# Side-chain substitutions in a minibinder against a Shewanella cytidyltransferase

The target is a putative glycerol-3-phosphate cytidyltransferase from Shewanella, or possibly one domain of it.

Target sequence: MSKKVLVVGVFDLFHRGHVEFLQKAAEFGDELIILINGDEMTEKYKRRPIYNEDDRAAILNSLACVSQVEVTNSFDIKPIIEKYGIDIIAHGDDWEHESYLAQIRCTPAYLDEQGVSLAYTQYHKSVSTSAILKQIKES

Starting binder sequence: SNVIIVELYLQGKHRVLFPFESDDPEIIREFFREMHEIMRRARNGEITAEEADREVRRLARELEERQQ

Predicted starting complex, target first:
Amino acid sequence: MSKKVLVVGVFDLFHRGHVEFLQKAAEFGDELIILINGDEMTEKYKRRPIYNEDDRAAILNSLACVSQVEVTNSFDIKPIIEKYGIDIIAHGDDWEHESYLAQIRCTPAYLDEQGVSLAYTQYHKSVSTSAILKQIKES
Amino acid sequence: SNVIIVELYLQGKHRVLFPFESDDPEIIREFFREMHEIMRRARNGEITAEEADREVRRLARELEERQQ
């Protein structure tokens, strides 16, 4: 069955690091869907993006690895998970597990119910595989 | 190198956090496809959560060896 990957983010001032992250996330499944935090939403917790939401969406839609782009002004991503039948949520490695779930308004019970797994990669951090394995073993 | 950290949810709980390393898109896609099937079987009661954990870890090991 086709596996759908969701990535959520702002993607302001789009750069090569964004490209590499999205290309890696796309490898987790067959379709990559991007949910962009809108201008008003982003302003509530940091600052209004330099590139507006329409421009950010246009840039992302131009990538060969991207299947769909949607803009949201809601922190709750559960409607998007259900709308697209998401199987995998890919995210950056700078989030703590509990903090990330709270940010997207999800719980372990909800993700289990929907059959959703989380995946992230150490790709764009200068962190060795050994350091990550050590951290995991010690937790 | 591409270390992928996977977090799985079963029985309403956070079950497993484990690394999987691959630079091969075909291997990565196969891992998620097969892992999702194992988790489906566990969710449907066909295998236990402990059996699912063992099967996913075996899958990861076998795929990593295939890259050797």

All structures and binding effects described here are computed, not measured.

Mutant 1. Phe32→Tyr changes a residue in the binder's first helix that rests against target Phe28, Ile88 and Ala119. Predicted binding is far weaker than for the starting design, our initial template. No reliable complex emerges, probably because the added hydroxyl brings both bulk and polarity into a close-fitting hydrophobic site.

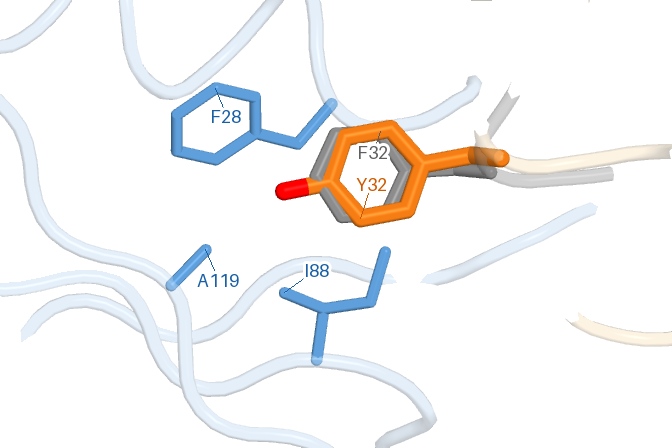
Phe32→Tyr beside target Phe28, Ile88 and Ala119, with the old side chain gray, the new one orange and target residues blue. Only one of the repeated predictions is pictured each time, with dashes for its possible hydrogen bonds; some don't hold up in repeat predictions, and the text doesn't count them.

Mutant 2. Tyr9→Glu replaces a ring on the binder's first strand that hydrogen-bonds to target His97 and lies against it, Pro108, Leu111, Asp112 and Leu118. Predicted affinity falls sharply, and the binder's placement becomes uncertain. Glutamate likely covers this largely nonpolar patch poorly, and its charge may be repelled by target Asp112.

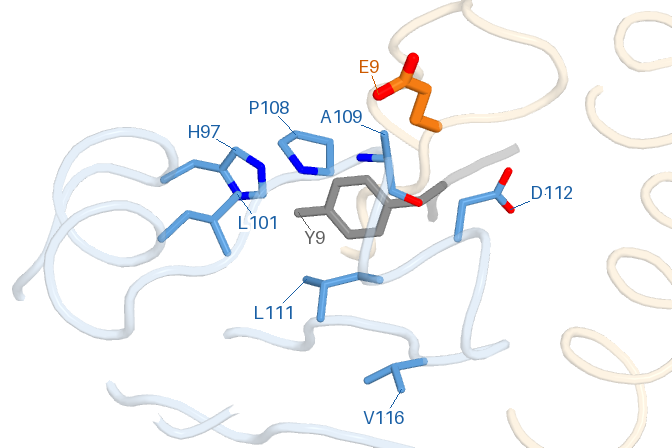
Tyr9→Glu near target His97, Pro108, Leu111 and Asp112.

Mutant 3. Arg43→Ile alters a first-helix residue that forms a salt bridge with target Asp112 and hydrogen-bonds to its backbone. The substitution is predicted to be strongly deleterious. There is no trustworthy docked structure, but a short hydrocarbon side chain can supply neither interaction, which plausibly explains the loss.

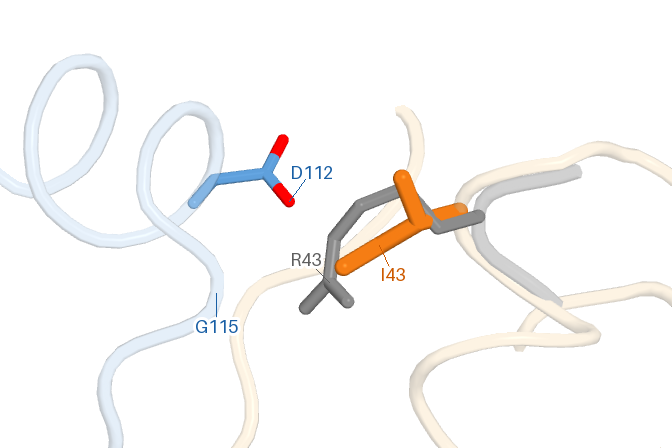
Arg43→Ile, overlaid on the template's pose, with target Asp112 and Gly115.

Mutant 4. Leu10→Tyr sits on the first strand, where leucine only grazes target Asp112. Predicted binding is essentially unchanged, and the template stays. Tyrosine makes the same glancing contact. Binder Tyr9 and His14 lose their interactions with target His97 at no apparent cost, suggesting that these contribute little.

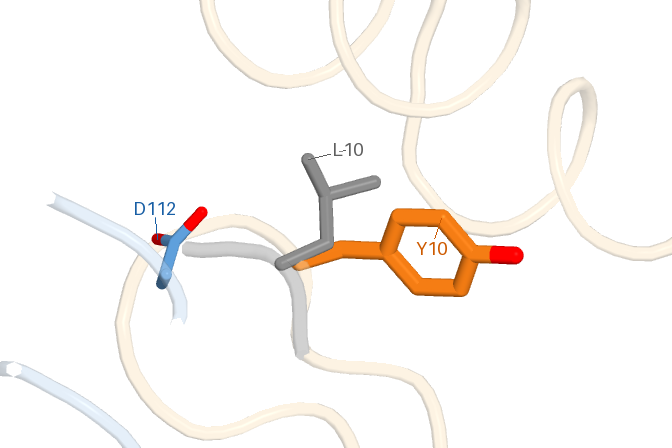
Leu10→Tyr next to target Asp112.

Mutant 5. Ser1→Tyr enlarges the binder's N-terminal residue, which has no persistent contact with the target. Predicted affinity falls. Tyrosine finds no lasting partner either, while binder Glu7 gains packing against target Tyr120. These contacts do not explain the decline.

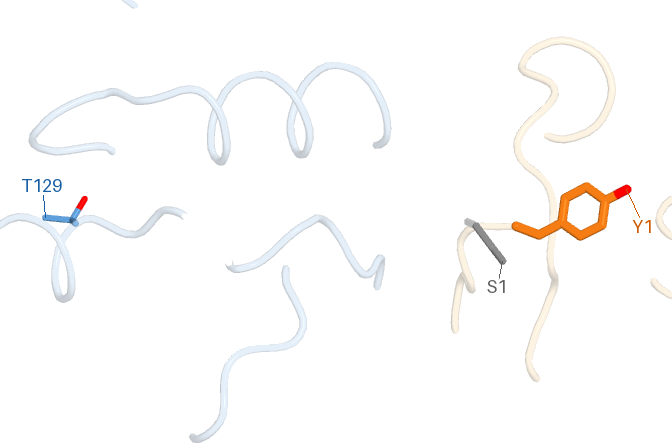
Ser1→Tyr with target Thr129.

Mutant 6. Val6→Tyr lies between binder Ile5 and Glu7, whose backbones pair with a target strand; valine itself just brushes target Leu118. Predicted binding is much weaker. Tyrosine makes only slight contact with target Leu118 and Ala119, and binder His14 leaves target His97. The large ring may disturb the paired strand's seating while adding little useful surface.

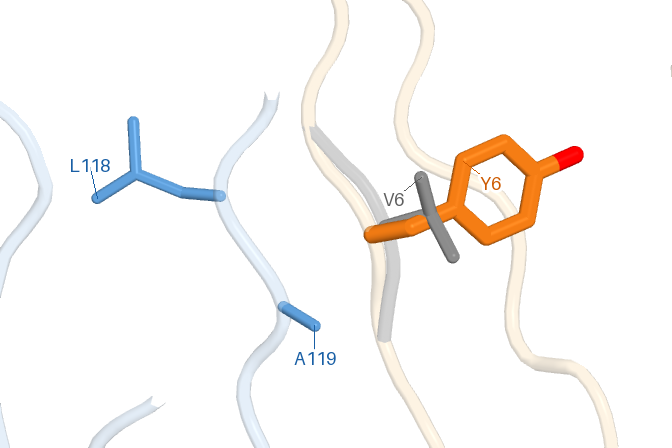
Val6→Tyr alongside target Leu118 and Ala119.

Mutant 7. Glu21→Asp shortens a side chain on the binder's second strand that has marginal contact with target Thr129. This is predicted to be neutral and is not kept. Aspartate has no stable target partner; binder Tyr9 picks up target Leu101, and binder His14 loses target His97. The position appears peripheral.

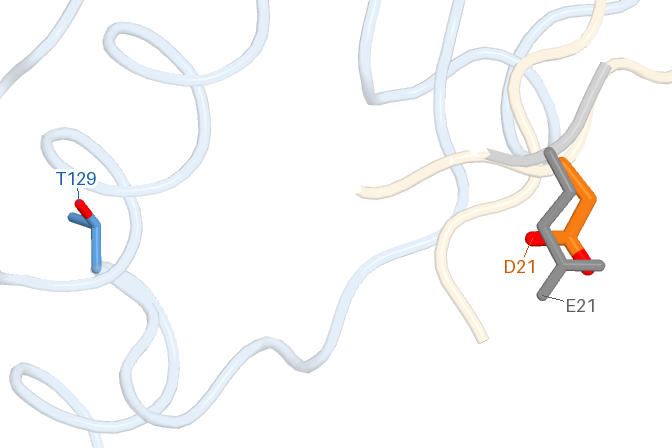
Glu21→Asp near target Thr129.

Mutant 8. Tyr9→Gln + Arg43→Ser replaces both the ring on the target's Pro108 and Leu111 patch and the salt bridge to target Asp112. Predicted affinity drops steeply, leaving no well-defined binding mode. Either substitution could be responsible, since glutamine lacks the aromatic surface and serine lacks arginine's reach and charge.

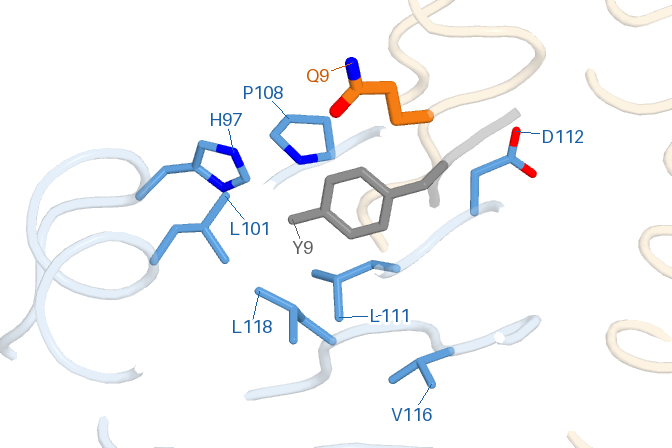
Tyr9→Gln, overlaid on the template's pose, near target His97, Pro108, Leu111 and Asp112.

Mutant 9. Tyr9→Glu + Phe32→Leu removes the rings that cover target Pro108 and Leu111 and target Phe28, Ile88 and Ala119, respectively. The pair is predicted to be highly deleterious, again without a dependable complex. Tyr9→Glu does this alone, so we cannot tell whether leucine is tolerated at binder position 32.

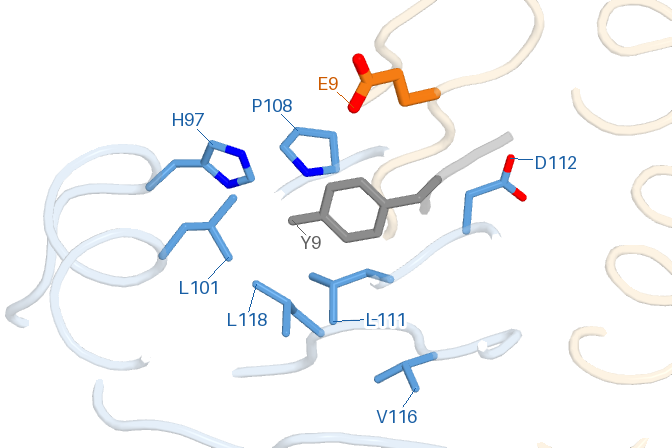
Tyr9→Glu, overlaid on the template's pose, near target Leu101, Pro108, Leu111 and Asp112.

Mutant 10. Asp53→Glu lengthens an acidic residue in the binder's second helix that makes no sustained target contact. Predicted binding is stronger, and this mutant becomes the template. Glu53 also stays clear of the target, but binder Ile4 now packs against target Ala119, and binder Glu7 packs against and hydrogen-bonds to target Tyr120. Binder Glu7 and Tyr9 both release target His97. The benefit is presumably indirect, perhaps because glutamate suits helices better than aspartate does.

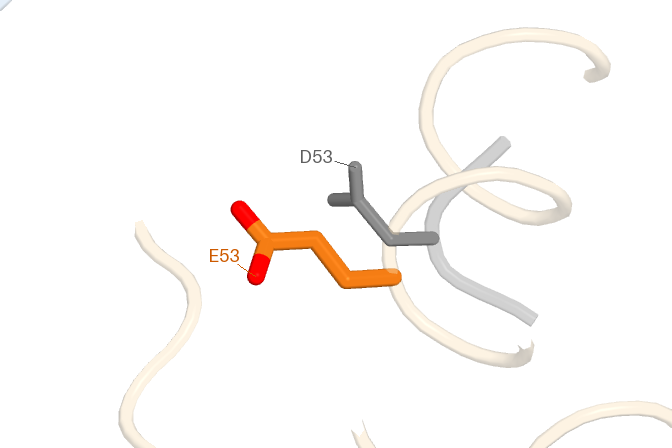
Asp53→Glu, with no target residue close enough to draw.

Mutant 11. Tyr9→Lys replaces a ring that, in the new template, lies on target Leu101, Pro108 and Leu111. Predicted affinity falls a long way, and no convincing pose remains. A positive charge fares poorly just as a negative one does, pointing to lost hydrophobic packing as the main problem.

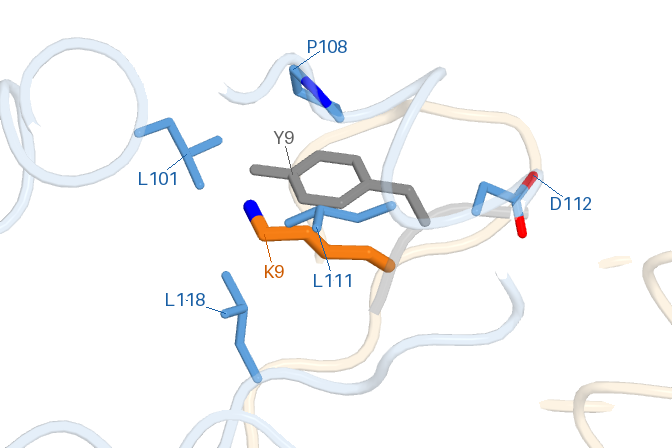
Tyr9→Lys among target Leu101, Pro108, Leu111, Asp112 and Leu118.

Mutant 12. Tyr9→Asp puts a short acid in place of the ring covering target Leu101, Pro108 and Leu111. Predicted binding is far weaker, with the binder's position unresolved. Aspartate has even less nonpolar surface to offer than glutamate, consistent with this patch needing broad hydrophobic cover.

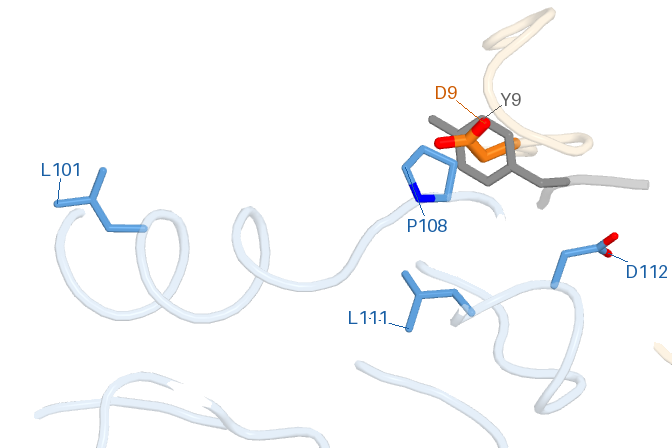
Tyr9→Asp with target Leu101, Pro108, Leu111 and Asp112.

Mutant 13. Phe32→His exchanges the ring against target Phe28, Ile88 and Ala119 for a smaller one. This is predicted to be severely deleterious, and no credible complex forms. Histidine and tyrosine are both aromatic, yet both carry polar groups, so the site seems to require a nonpolar ring.

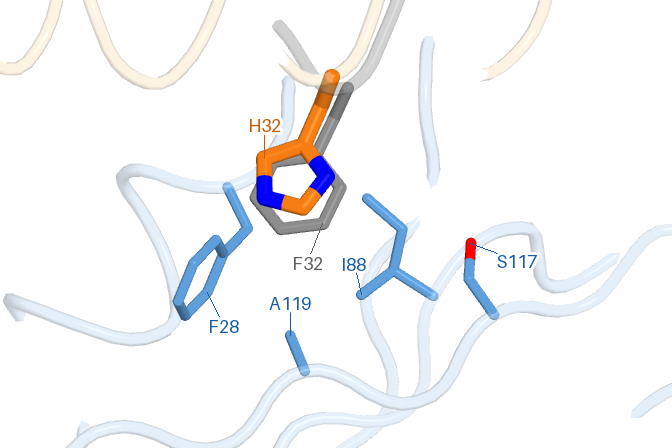
Phe32→His beside target Phe28, Ile88, Ser117 and Ala119.

Mutant 14. Val6→Tyr is now made in the Glu53 template, where valine still only skims target Leu118. Predicted affinity again falls markedly. Tyrosine lightly meets target Leu118 and Ala119, while binder Ile4 loses target Ala119 and binder Arg29 loses its salt bridge to target Asp30. The repeated penalty supports the idea that bulk here unsettles the surrounding interface.

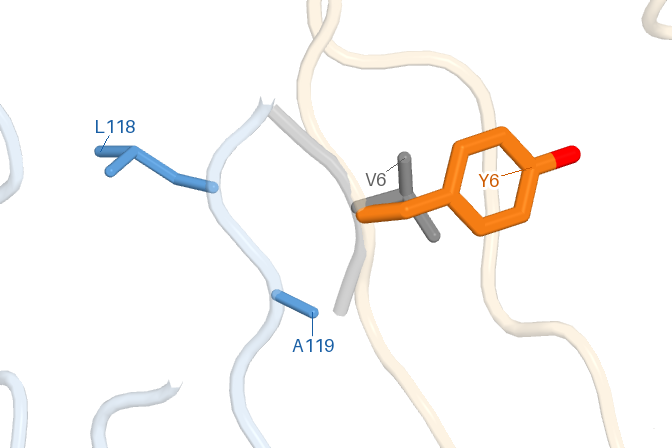
Val6→Tyr with target Leu118 and Ala119.

Mutant 15. Leu8→Val + Arg33→Met changes a first-strand residue at the edge of target Ser117 and a first-helix residue at the edge of target Lys3. The combination is predicted to be beneficial, and both substitutions enter the template. The new side chains keep those faint contacts, while binder Ile4 loses target Ala119 and binder His36 loses a hydrogen bond to the backbone of target Asp87. The contacts therefore do not account for the gain. Valine's strand preference or removal of a positive charge near target Lys3 might help, but neither substitution is tested alone.

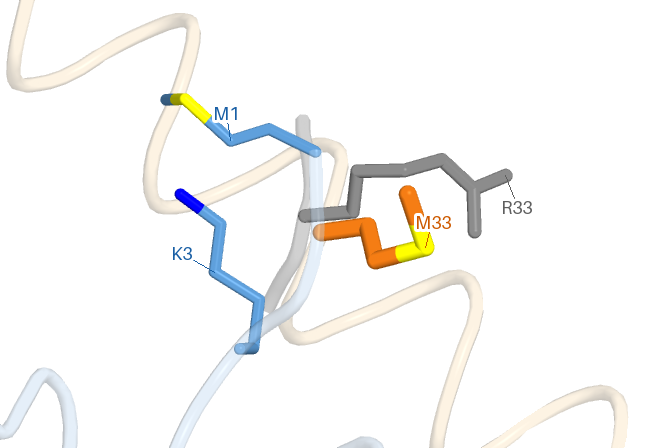
Arg33→Met near target Met1 and Lys3.

Mutant 16. Tyr9→Lys is made in this updated template, whose tyrosine still covers target Leu101, Pro108 and Leu111. Predicted binding is weaker. The binder docks in a shifted pose, with lysine against target Asp112. Binder Arg29, Met33 and His36 gain contacts with target Glu27, Gly29 and Phe28, respectively, but binder Gly12 loses target Ala109, and binder His36 loses target Asp87 and Ser117. Reaching an acid apparently cannot compensate for abandoning the hydrophobic patch.

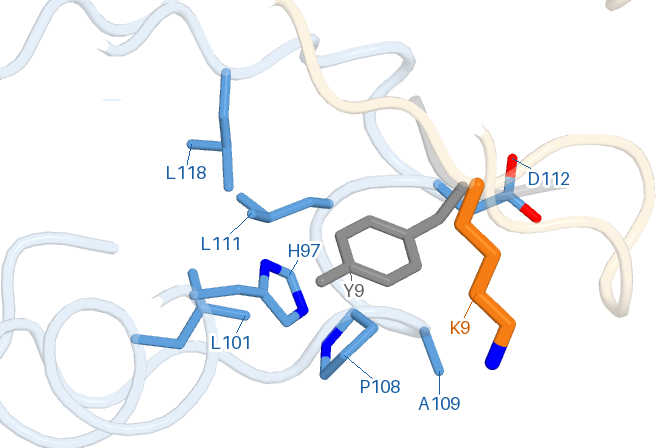
Tyr9→Lys near target Leu101, Pro108, Leu111 and Asp112.

Mutant 17. Val56→Ile adds a carbon to a second-helix residue with no regular target contact. Predicted affinity rises, making this the template. Isoleucine does not engage the target either, but binder Ile4 packs against target Lys24 and Ala119, and the backbone of binder Ser22 hydrogen-bonds to target Lys24. Better packing within the binder may help position these residues.

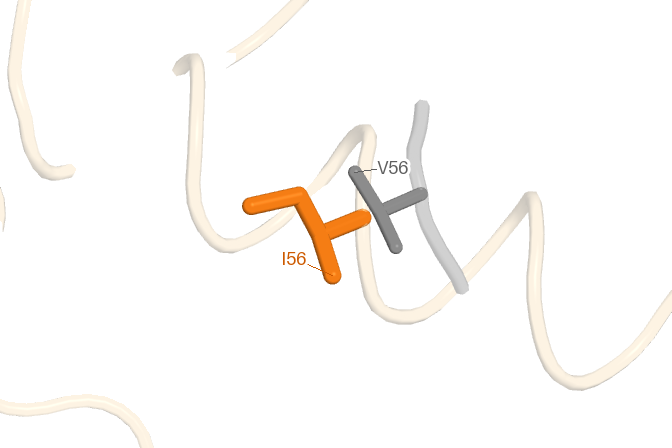
Val56→Ile, with no target residue near enough to show.

Mutant 18. Met35→Arg affects a first-helix residue that lightly contacts target Ser117. Predicted binding is much weaker, and the complex can no longer be modelled with confidence. So slight a contact hardly explains this; methionine may instead fill a sheltered space near binder Phe32 where charge is costly.

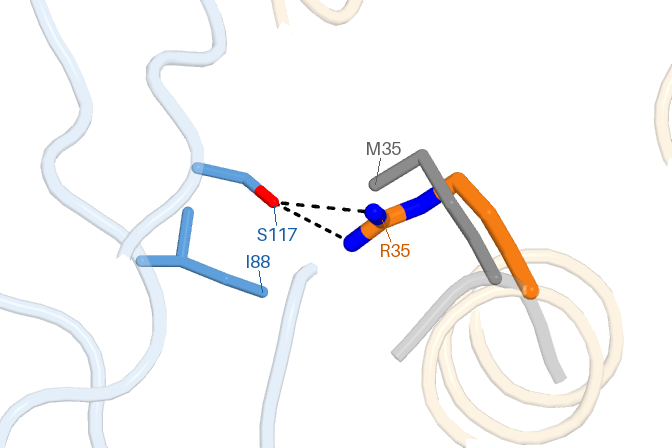
Met35→Arg beside target Ile88 and Ser117.

Mutant 19. Arg15→Glu + Met35→Glu changes a second-strand residue that grazes target His97 and the methionine bordering target Ser117. Together they are predicted to be strongly deleterious. Binder Glu15 brushes target Pro108, Glu35 hydrogen-bonds to target Ser117, and Tyr9 gains target Asp112. Meanwhile binder Ile4, His36 and Met39 lose contacts with target Ala119, Ser117 and Gly115, respectively. The result fits an intolerance of charge at position 35, although Glu15 may also contribute.

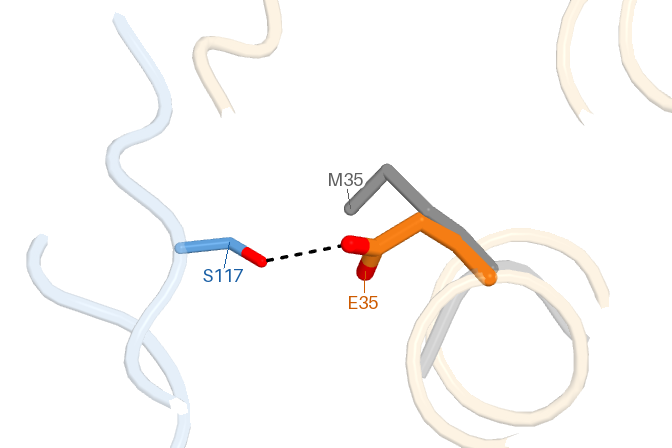
Met35→Glu next to target Ser117.

The best design is mutant 17, carrying Leu8→Val + Arg33→Met + Asp53→Glu + Val56→Ile. Its predicted binding is far stronger than the starting design's, and its interface is modelled with confidence.

Final binder sequence: SNVIIVEVYLQGKHRVLFPFESDDPEIIREFFMEMHEIMRRARNGEITAEEAEREIRRLARELEERQQ

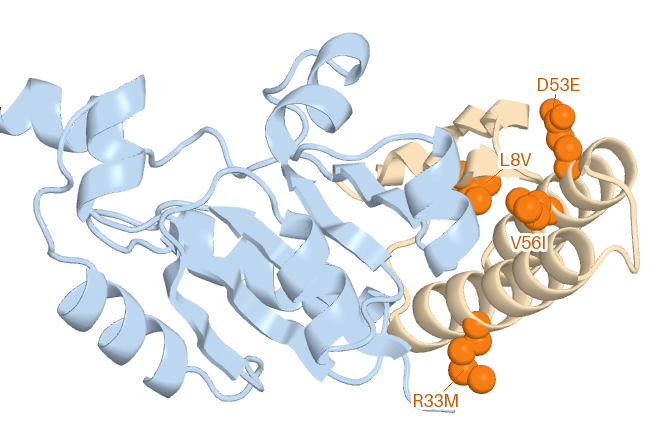
The final complex, with the target pale blue, the binder pale orange and side chains that differ from the start as orange spheres.

Against this target, the predictions favor a binder that pairs a strand with the target's and sets hydrophobic side chains around it. The backbones of binder Ile5 and Glu7 bond to target Tyr120 and Leu118. Binder position 32 favors a nonpolar ring against target Phe28, Ile88 and Ala119, flanked by Ile4 and Ile28. Position 9 favors tyrosine's broad surface over target Leu101, Pro108 and Leu111, whereas its hydrogen bond to target His97 seems dispensable.

Polar contacts complete the modelled interface: the binder's Gln11 and Gly12 backbones engage target Asp112, Arg29 pairs with target Asp30, and His36 hydrogen-bonds to target Asp87, Gly115 and Ser117. Binder Arg43 is worth keeping given the predicted cost of replacing it, although its salt bridge is not among the final design's main contacts.

The predictions argue against charged residues at binder positions 9 and 35, polar rings at 32, and tyrosine at 1 or 6. Their gains come from substitutions that touch the target little or not at all, so they favor preserving the hydrophobic anchors while refining the scaffold around them.